Nanobody substitutions against a halobacterial PemK-like toxin

The target is a PemK-like, MazF-like toxin of a type II toxin-antitoxin system from Halobacteria.

Target sequence: MSDHNFDHERGEVVWYPALFADYDRPFLIVSTDDHPFYRDEYVALSITTTDLEASIRIGEDDWVIGELPKESHVKPWNPAIVKADEILSVAGAVTTDLVDRAVDDLASICGRGPEYER

Starting nanobody, numbered sequentially along the chain: QVQLQESGGGLVQAGGSLRLSCAASGHVSDIQAMGWFRQAPGKEREFVGAINWSSGGTSYADSVKDRFTISRDNAKNTVYLEMNNLKPEDTAVYYCAAWLKGRPGGGRPAFVDYWGQGTQVTVSS

Predicted structure:
């Protein structure tokens, strides 16, 4: 029996352990309940405090619930698998518009976004 | 202390629309966000959506995106849920929720600081 009865929603920002570092890292959940392993795994985008080119700043108005302690940026090019039983805590939730922008940027990087005709 | 009172529930035919209201009273200056959850019989209470009180930014569950709209009236301390193109699976008790400033928050029921008493929405086929 799995203890994964918590549903994490698209748009939640979660704290997750770093494999090789002494610090936890935040991730933005972008997957929906269409994920084949929903509740066990999520597709997420990593978050950094470094203002990197192509990153998306999470401004004060982008938070719906909660916050991160430092100004942070979503990295659309850096998807990851987030395992539900390894999530440490929830920092908050961002606007659906921010999530859509980030996913659109990932899709564009993959050659399918709004800027690419197929 | 914050008190939440929902209104606007009822019976509606599939494809129809309904608007829920939730008025907040008490120490409303402490509110960061307000929103909605729903609970169908035999199911867990699930997140529907939320609106940040100061910015008006919104977050929606994927199942209701593009059909439901959350708005607020800061003068009346009221949040609204406008539900369009309703489906039988939208049948549930709808609960108003509030999240306070300076506390951990998320879309799970355990992170909600205050709940309303709920209002029934029934969508007939």
């Amino acid at each position: 029996m799995s203890d994964h009865n918590f549903d994490h929603e698209r748009g939640e920002v979660v704290w997750y352990p770093a494999l090789f570092a002494d610090y936890d890292r935040p991730f933005l959940i972008v997957s929906t309940d269409d994920h084949p392993f929903y509740r066990d795994e999520y597709v997420a985008l990593s978050i950094t405090t470094t203002d990197l080119e192509a990153s998306i700043r999470i401004g004060e108005d982008d938070w719906v619930i909660g916050e991160l302690p430092k100004e942070s940026h979503v990295k659309p090019w850096n998807p990851a698998i987030v395992k539900a039983d390894e999530i440490l805590s929830v920092a908050g939730a961002v606007t659906t518009d921010l999530v859509d922008r980030a996913v659109d940027d990932l899709a564009s990087i993959c050659g399918r976004g709004p800027e690419y005709e197929r | 202390q914050v008190q939440l009172q929902e209104s606007g529930g009822g019976l509606v035919q599939a494809g129809g629309s309904l608007r829920l209201s939730c008025a907040a009273s008490g120490h409303v200056s402490d509110i960061q966000a307000m929103g909605w959850f729903r609970q169908a019989p035999g199911k867990e209470r699930e997140f529907v959506g939320a609106i940040n009180w100061s910015s008006g930014g919104t977050s929606y569950a994927d199942s209701v995106k593009d059909r439901f709209t959350i708005s607020r009236d800061n003068a009346k301390n009221t949040v609204y849920l406008e539900m369009n193109n309703l489906k039988p699976e939208d049948t549930a008790v709808y609960y108003c929720a509030a999240w306070l400033k300076g506390r951990p928050g998320g879309g799970r029921p355990a992170f909600v600081d205050y709940w309303g008493q709920g209002t029934q929405v029934t969508v007939s086929s």

All structures and binding effects described here are inferred by computation, and none has been measured.

Round 1. Problem: Imagine a binder that differs from the starting design only by changing arginine 108 to lysine, in CDR3. How would its predicted affinity compare? Solution: It is roughly unchanged. Arg108 rests against the target's Phe6. Lysine keeps that contact, reaches the target's Asp7 and His8, and forms a hydrogen bond with His8. Both side chains are long and positively charged, so either may suit this loop, but the added contacts bring no clear gain. The starting sequence remains the working design.

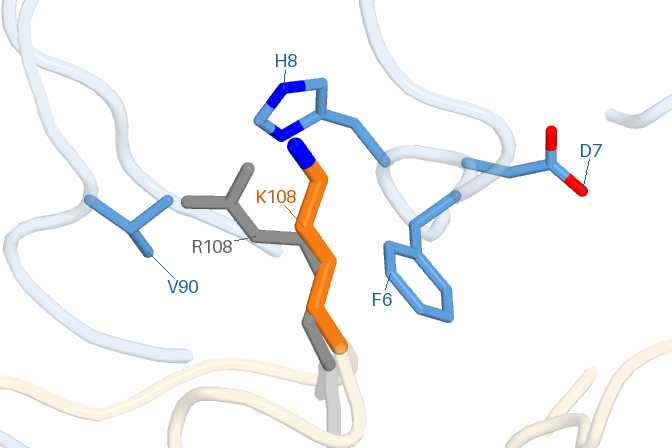
Arginine 108 to lysine beside the target's Phe6, Asp7 and His8, with the old side chain gray, the new one orange and target residues blue. The close-ups each come from a single predicted structure, whose polar contacts are dashed; a bond that most other predictions lack is treated as absent in the text.

Round 2. Problem: Does changing glutamine 32 to tyrosine, in CDR1, help, hurt or leave binding alone? Solution: It is predicted to hurt badly. Gln32 lies against the target's Ile65 and hydrogen-bonds to the backbone of Gly66. The tyrosine variant yields no reliable bound structure, so its contacts are unknown. A stiff aromatic ring may fit poorly where a flexible amide can find the backbone. Gln32 stays.

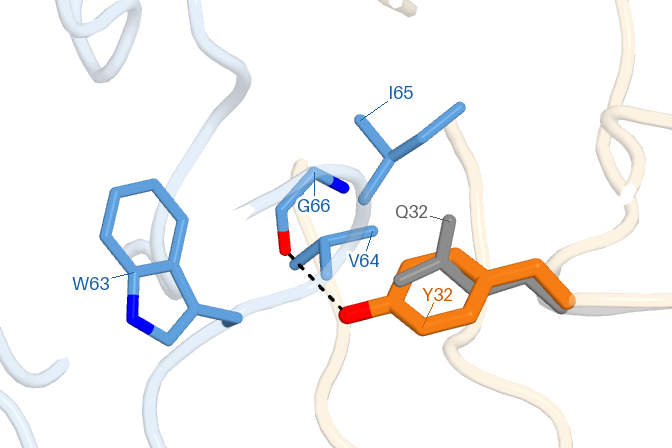
Glutamine 32 to tyrosine, with the target's Trp63, Val64, Ile65 and Gly66.

Round 3. Problem: In which direction does predicted binding move on changing isoleucine 51 to tyrosine, in CDR2? Solution: Sharply downward. Ile51 only grazes the target's Val64, and the variant cannot be placed on the target with confidence. So faint a contact does not explain the loss. This position usually faces into a nanobody's fold, so tyrosine may disturb the support for CDR2. The substitution is dropped.

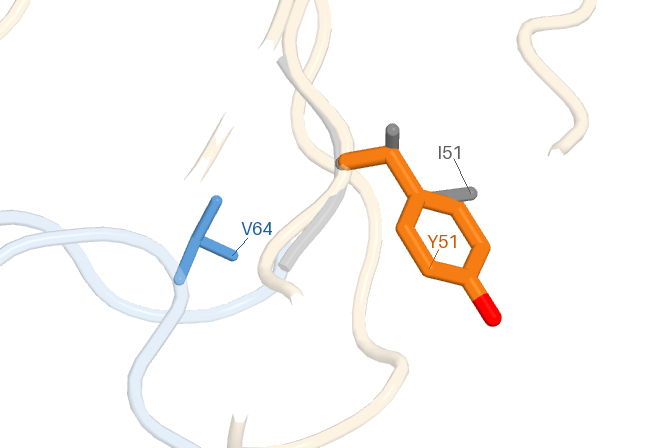
Isoleucine 51 to tyrosine, overlaid on the earlier design's pose near the target's Val64.

Round 4. Problem: Does changing glycine 57 to tryptophan, in CDR2, make the modelled association less stable? Solution: Yes, much less stable. Gly57 sits just within reach of the target's Val64 and Thr95, and no dependable pose emerges with tryptophan. The next binder residue, Thr58, makes a backbone hydrogen bond with the target's Thr96, and a large side chain could obstruct that close approach. Glycine is retained.

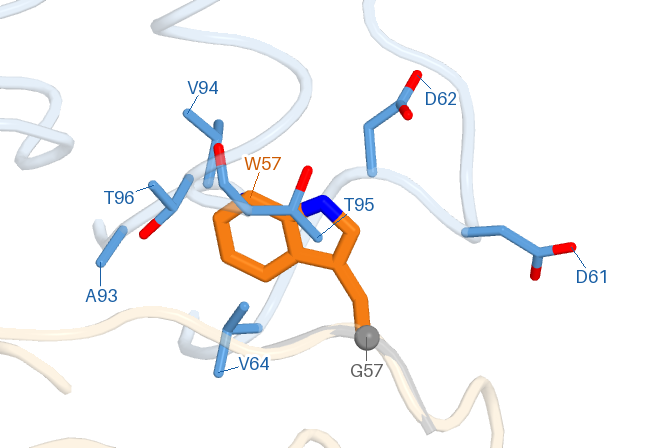
Glycine 57 to tryptophan, overlaid on the earlier design's pose, with target residues including Asp61, Val64, Thr95 and Thr96.

Round 5. Problem: Would changing glycine 105 to leucine, in CDR3, be expected to make a weaker binder? Solution: Yes, a far weaker one. The backbone of Gly105 hydrogen-bonds to the backbone of Gly92, in a strand of the target. With leucine, the binding arrangement becomes uncertain. Backbones that meet this closely probably leave little room for a side chain. The working design is unchanged.

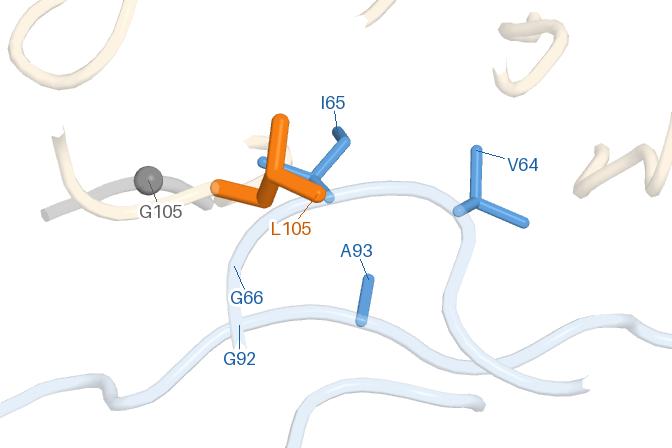
Glycine 105 to leucine, overlaid on the earlier design's pose near the target's Ile65, Gly92 and Ala93.

Round 6. Problem: After changing serine 55 to glycine, in CDR2, does predicted binding go down? Solution: Yes, it goes down. Ser55 leans on Asp61, in a helix of the target, whereas the glycine variant has no trustworthy pose. Removing the side chain presumably gives up that contact and may also loosen the loop. Serine is kept.

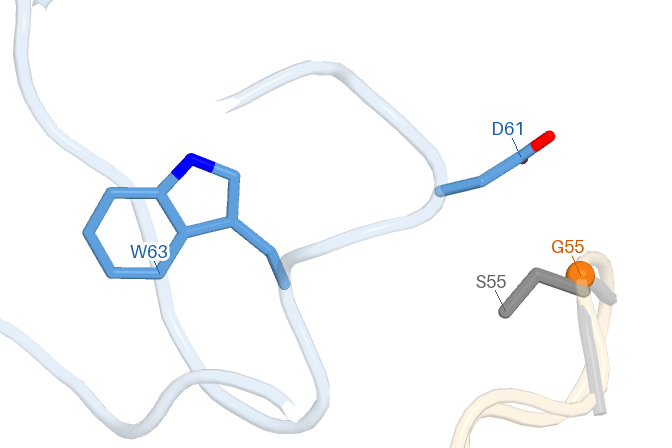
Serine 55 to glycine, with the target's Asp61 and Trp63.

Round 7. Problem: Suppose the only difference from the working design is phenylalanine 111 to leucine, in CDR3. How does the computed affinity compare? Solution: It is higher. Both residues press against Val90 in a target strand, so the contacts alone do not account for the gain. Leucine preserves the hydrophobic pairing, and its smaller, branched shape may settle against valine more easily than a flat ring. Leu111 enters the working design.

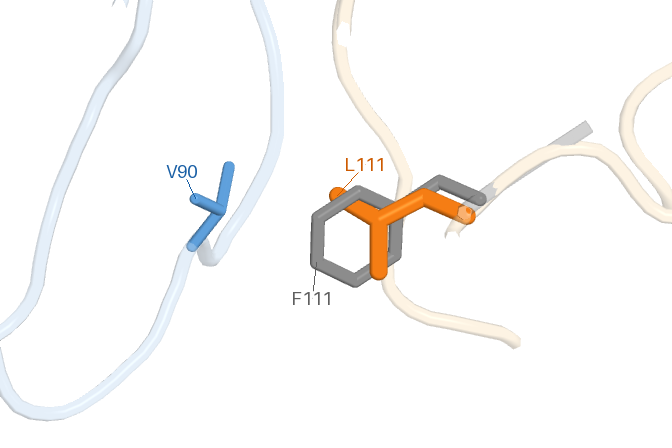
Phenylalanine 111 to leucine, next to the target's Val90.

Round 8. Problem: Is changing glutamine 32 to methionine, in CDR1, helpful, harmful or neutral? Solution: It is predicted to be harmful. Methionine still lies against the target's Ile65 and also contacts Gly66, but glutamine's hydrogen bond to the Gly66 backbone is gone. The side chains are similar in size, which suggests that the amide contributes something nonpolar contact cannot replace. Gln32 remains.

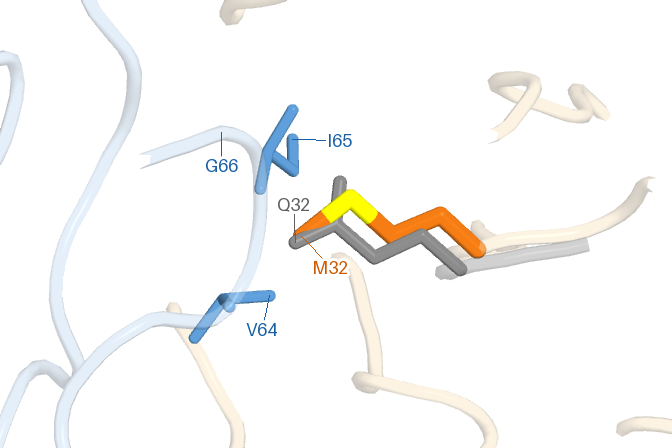
Glutamine 32 to methionine, with the target's Val64, Ile65 and Gly66.

Round 9. Problem: Which way does modelled binding shift on changing serine 55 to lysine, in CDR2? Solution: Upward. Serine simply rests on the target's Asp61. Lysine keeps that contact and forms salt bridges with Glu60 and Asp61. A long, positively charged side chain complements this acidic helix, which probably explains the gain. Together with the glycine result, this suggests that the position benefits from reaching toward those acids. Lys55 joins Leu111 in the working design.

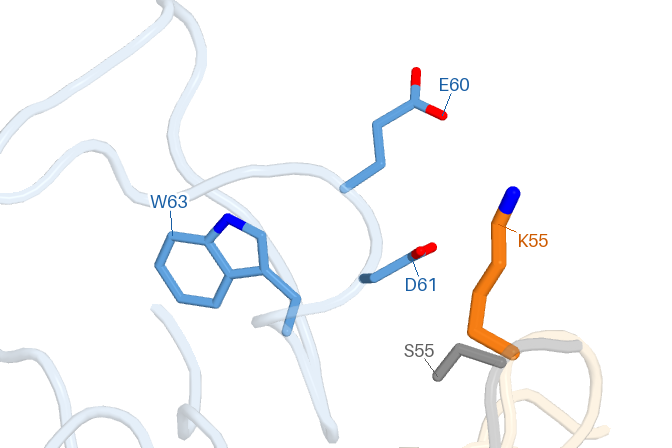
Serine 55 to lysine, with the target's Glu60, Asp61 and Trp63.

Round 10. Problem: Does changing alanine 33 to serine, in CDR1, destabilize the predicted complex? Solution: No, stability is about the same. Alanine and serine each make only glancing contact with the target's Val64 and Ile65. The added hydroxyl finds no hydrogen-bonding partner on the target and seems small enough to be tolerated. The working design keeps Ala33.

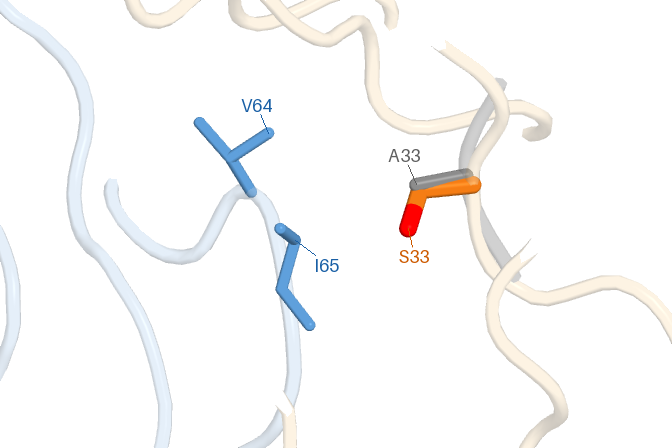
Alanine 33 to serine, near the target's Val64 and Ile65.

Round 11. Problem: Is the binder expected to weaken on changing glutamine 32 to lysine, in CDR1? Solution: Yes, it is predicted to be weaker. Lysine merely brushes the target's Val64, Ile65 and Gly66, losing both the firm contact with Ile65 and the hydrogen bond to Gly66. The binder's Ala50 gains contact with Ile65, apparently without making up the difference. Tyrosine, methionine and lysine all fall short, so this site seems to favor glutamine's combination of size and neutral polarity. Gln32 is retained.

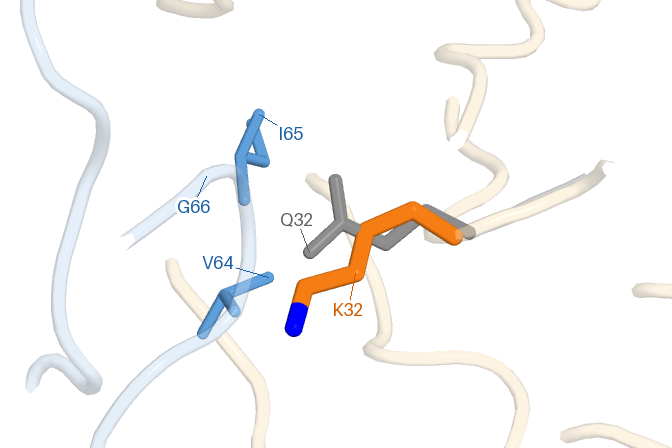
Glutamine 32 to lysine, with the target's Val64, Ile65 and Gly66.

Round 12. Problem: Does computed binding fall after changing glycine 107 to arginine, in CDR3? Solution: Yes, it falls. Gly107 hydrogen-bonds through its backbone to the target's Glu12. Arginine preserves this bond, adds contact with the target's Glu9, Glu12 and Ala93, and hydrogen-bonds to the backbone of Arg10. However, it forms no salt bridge with either glutamate, and the binder's Phe47 loses contact with Glu9. That loss, or the cost of confining an unpaired charge, may outweigh the additions. Arginine is not adopted.

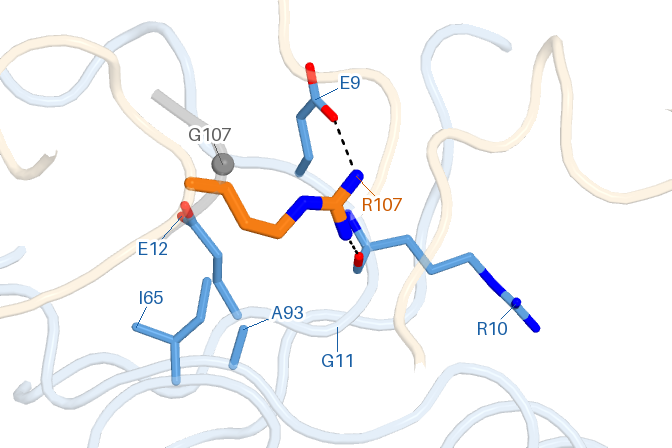
Glycine 107 to arginine, with target residues including Glu9, Arg10, Glu12 and Ala93.

Round 13. Problem: Consider the working design with just glycine 105 to alanine, in CDR3. How does its predicted affinity compare? Solution: It is far lower. In the current model, Gly105 lightly touches the target's Ile65 and the strand from Val90 to Ala93. Alanine bears on Ile65 but no longer touches that strand, and elsewhere the binder's Lys55 loses its salt bridge with the target's Asp61. Since leucine also fares badly, even a methyl group may be enough to shift the binder, or the loop may need a backbone shape that favors glycine. Gly105 stays.

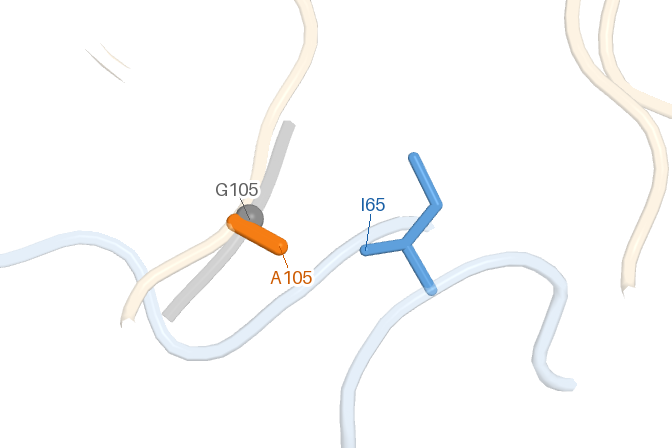
Glycine 105 to alanine, beside the target's Ile65.

Round 14. Problem: Does changing glycine 57 to asparagine, in CDR2, help, hurt or make no difference? Solution: It is predicted to hurt greatly. Gly57 now skims the target's Asp61, Val64 and Thr95, and the asparagine variant has no well-defined placement. A modest polar side chain thus shares the outcome of tryptophan, suggesting that the site needs glycine's minimal size or backbone freedom. The substitution is set aside.

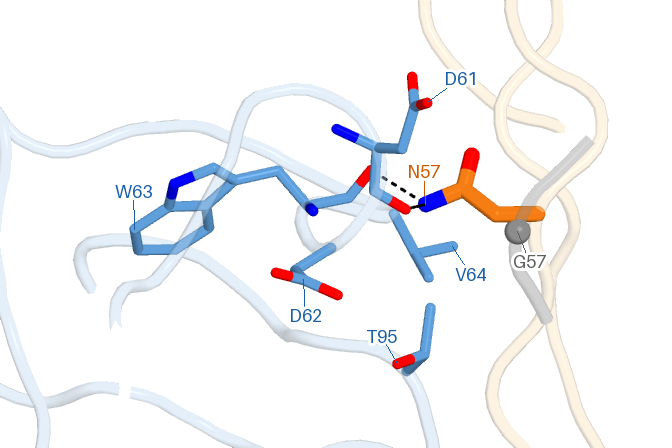
Glycine 57 to asparagine, with target residues including Asp61, Val64 and Thr95.

Round 15. Problem: In which direction does predicted binding move on changing glycine 107 to leucine, in CDR3? Solution: Strongly upward. Leucine keeps the backbone hydrogen bond to the target's Glu12 and nestles against Glu9, Glu12 and Ala93, although the binder's Ser59 loses contact with the target's Val64. Arginine reaches these same residues, but leucine is shorter and uncharged, and it leaves the binder's Phe47 on Glu9. It probably fills space beside the alanine and the carbon stems of the glutamates without arginine's costs. Leu107 is carried forward.

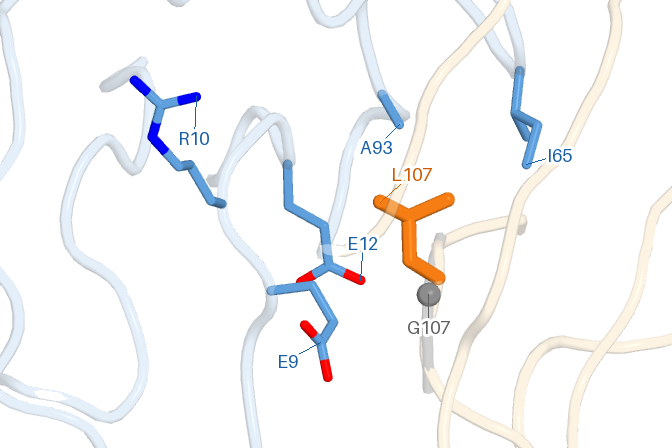
Glycine 107 to leucine, with target residues including Glu9, Glu12 and Ala93.

The best design overall combines serine 55 to lysine, glycine 107 to leucine and phenylalanine 111 to leucine. It is predicted to bind far better than the starting nanobody, and its interface is modelled with confidence.

Final sequence: QVQLQESGGGLVQAGGSLRLSCAASGHVSDIQAMGWFRQAPGKEREFVGAINWSKGGTSYADSVKDRFTISRDNAKNTVYLEMNNLKPEDTAVYYCAAWLKGRPGGLRPALVDYWGQGTQVTVSS

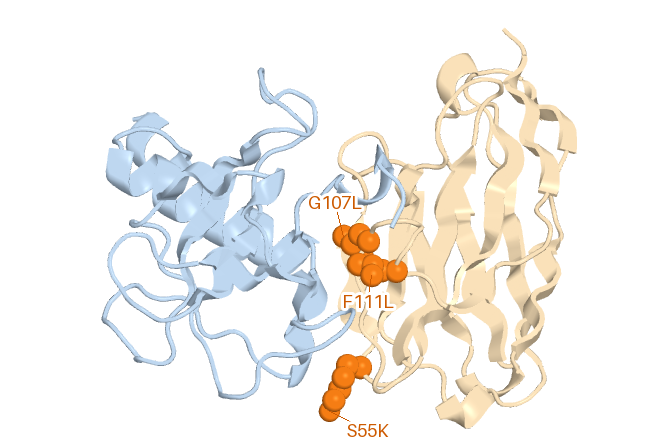
The whole final complex, with the target pale blue, the binder pale orange and side chains that differ from the start as orange spheres.

Against this target, the predictions favor a binder that holds the loop from Trp63 to Gly66 through both hydrogen bonds and nonpolar contact. The binder's Gln32 and Asn52 bond to that loop's backbone, while Gln32 and Trp99 cover the target's Ile65. They also favor a positive side chain at binder position 55, whose lysine ends with a salt bridge to the target's Glu60 and contact with Asp61. Medium-sized aliphatic side chains suit binder position 107, against the target's Glu9, Glu12 and Ala93, and position 111, against Val90.

Other contacts in the final model are untested by substitution. The backbones of the binder's Thr58 and Tyr60 bond to the target's Thr96, the binder's Phe47 rests on Glu9, and its Lys65 and Glu44 form salt bridges with the target's Asp100 and Arg39, respectively.

In the binder, position 108 tolerates arginine or lysine, and position 33 alanine or serine. The predictions argue against replacing Gln32, placing tyrosine at 51, removing the side chain at 55 or putting arginine at 107. They strongly favor keeping glycine at 57 and 105, where small and large replacements alike sharply weaken modelled binding.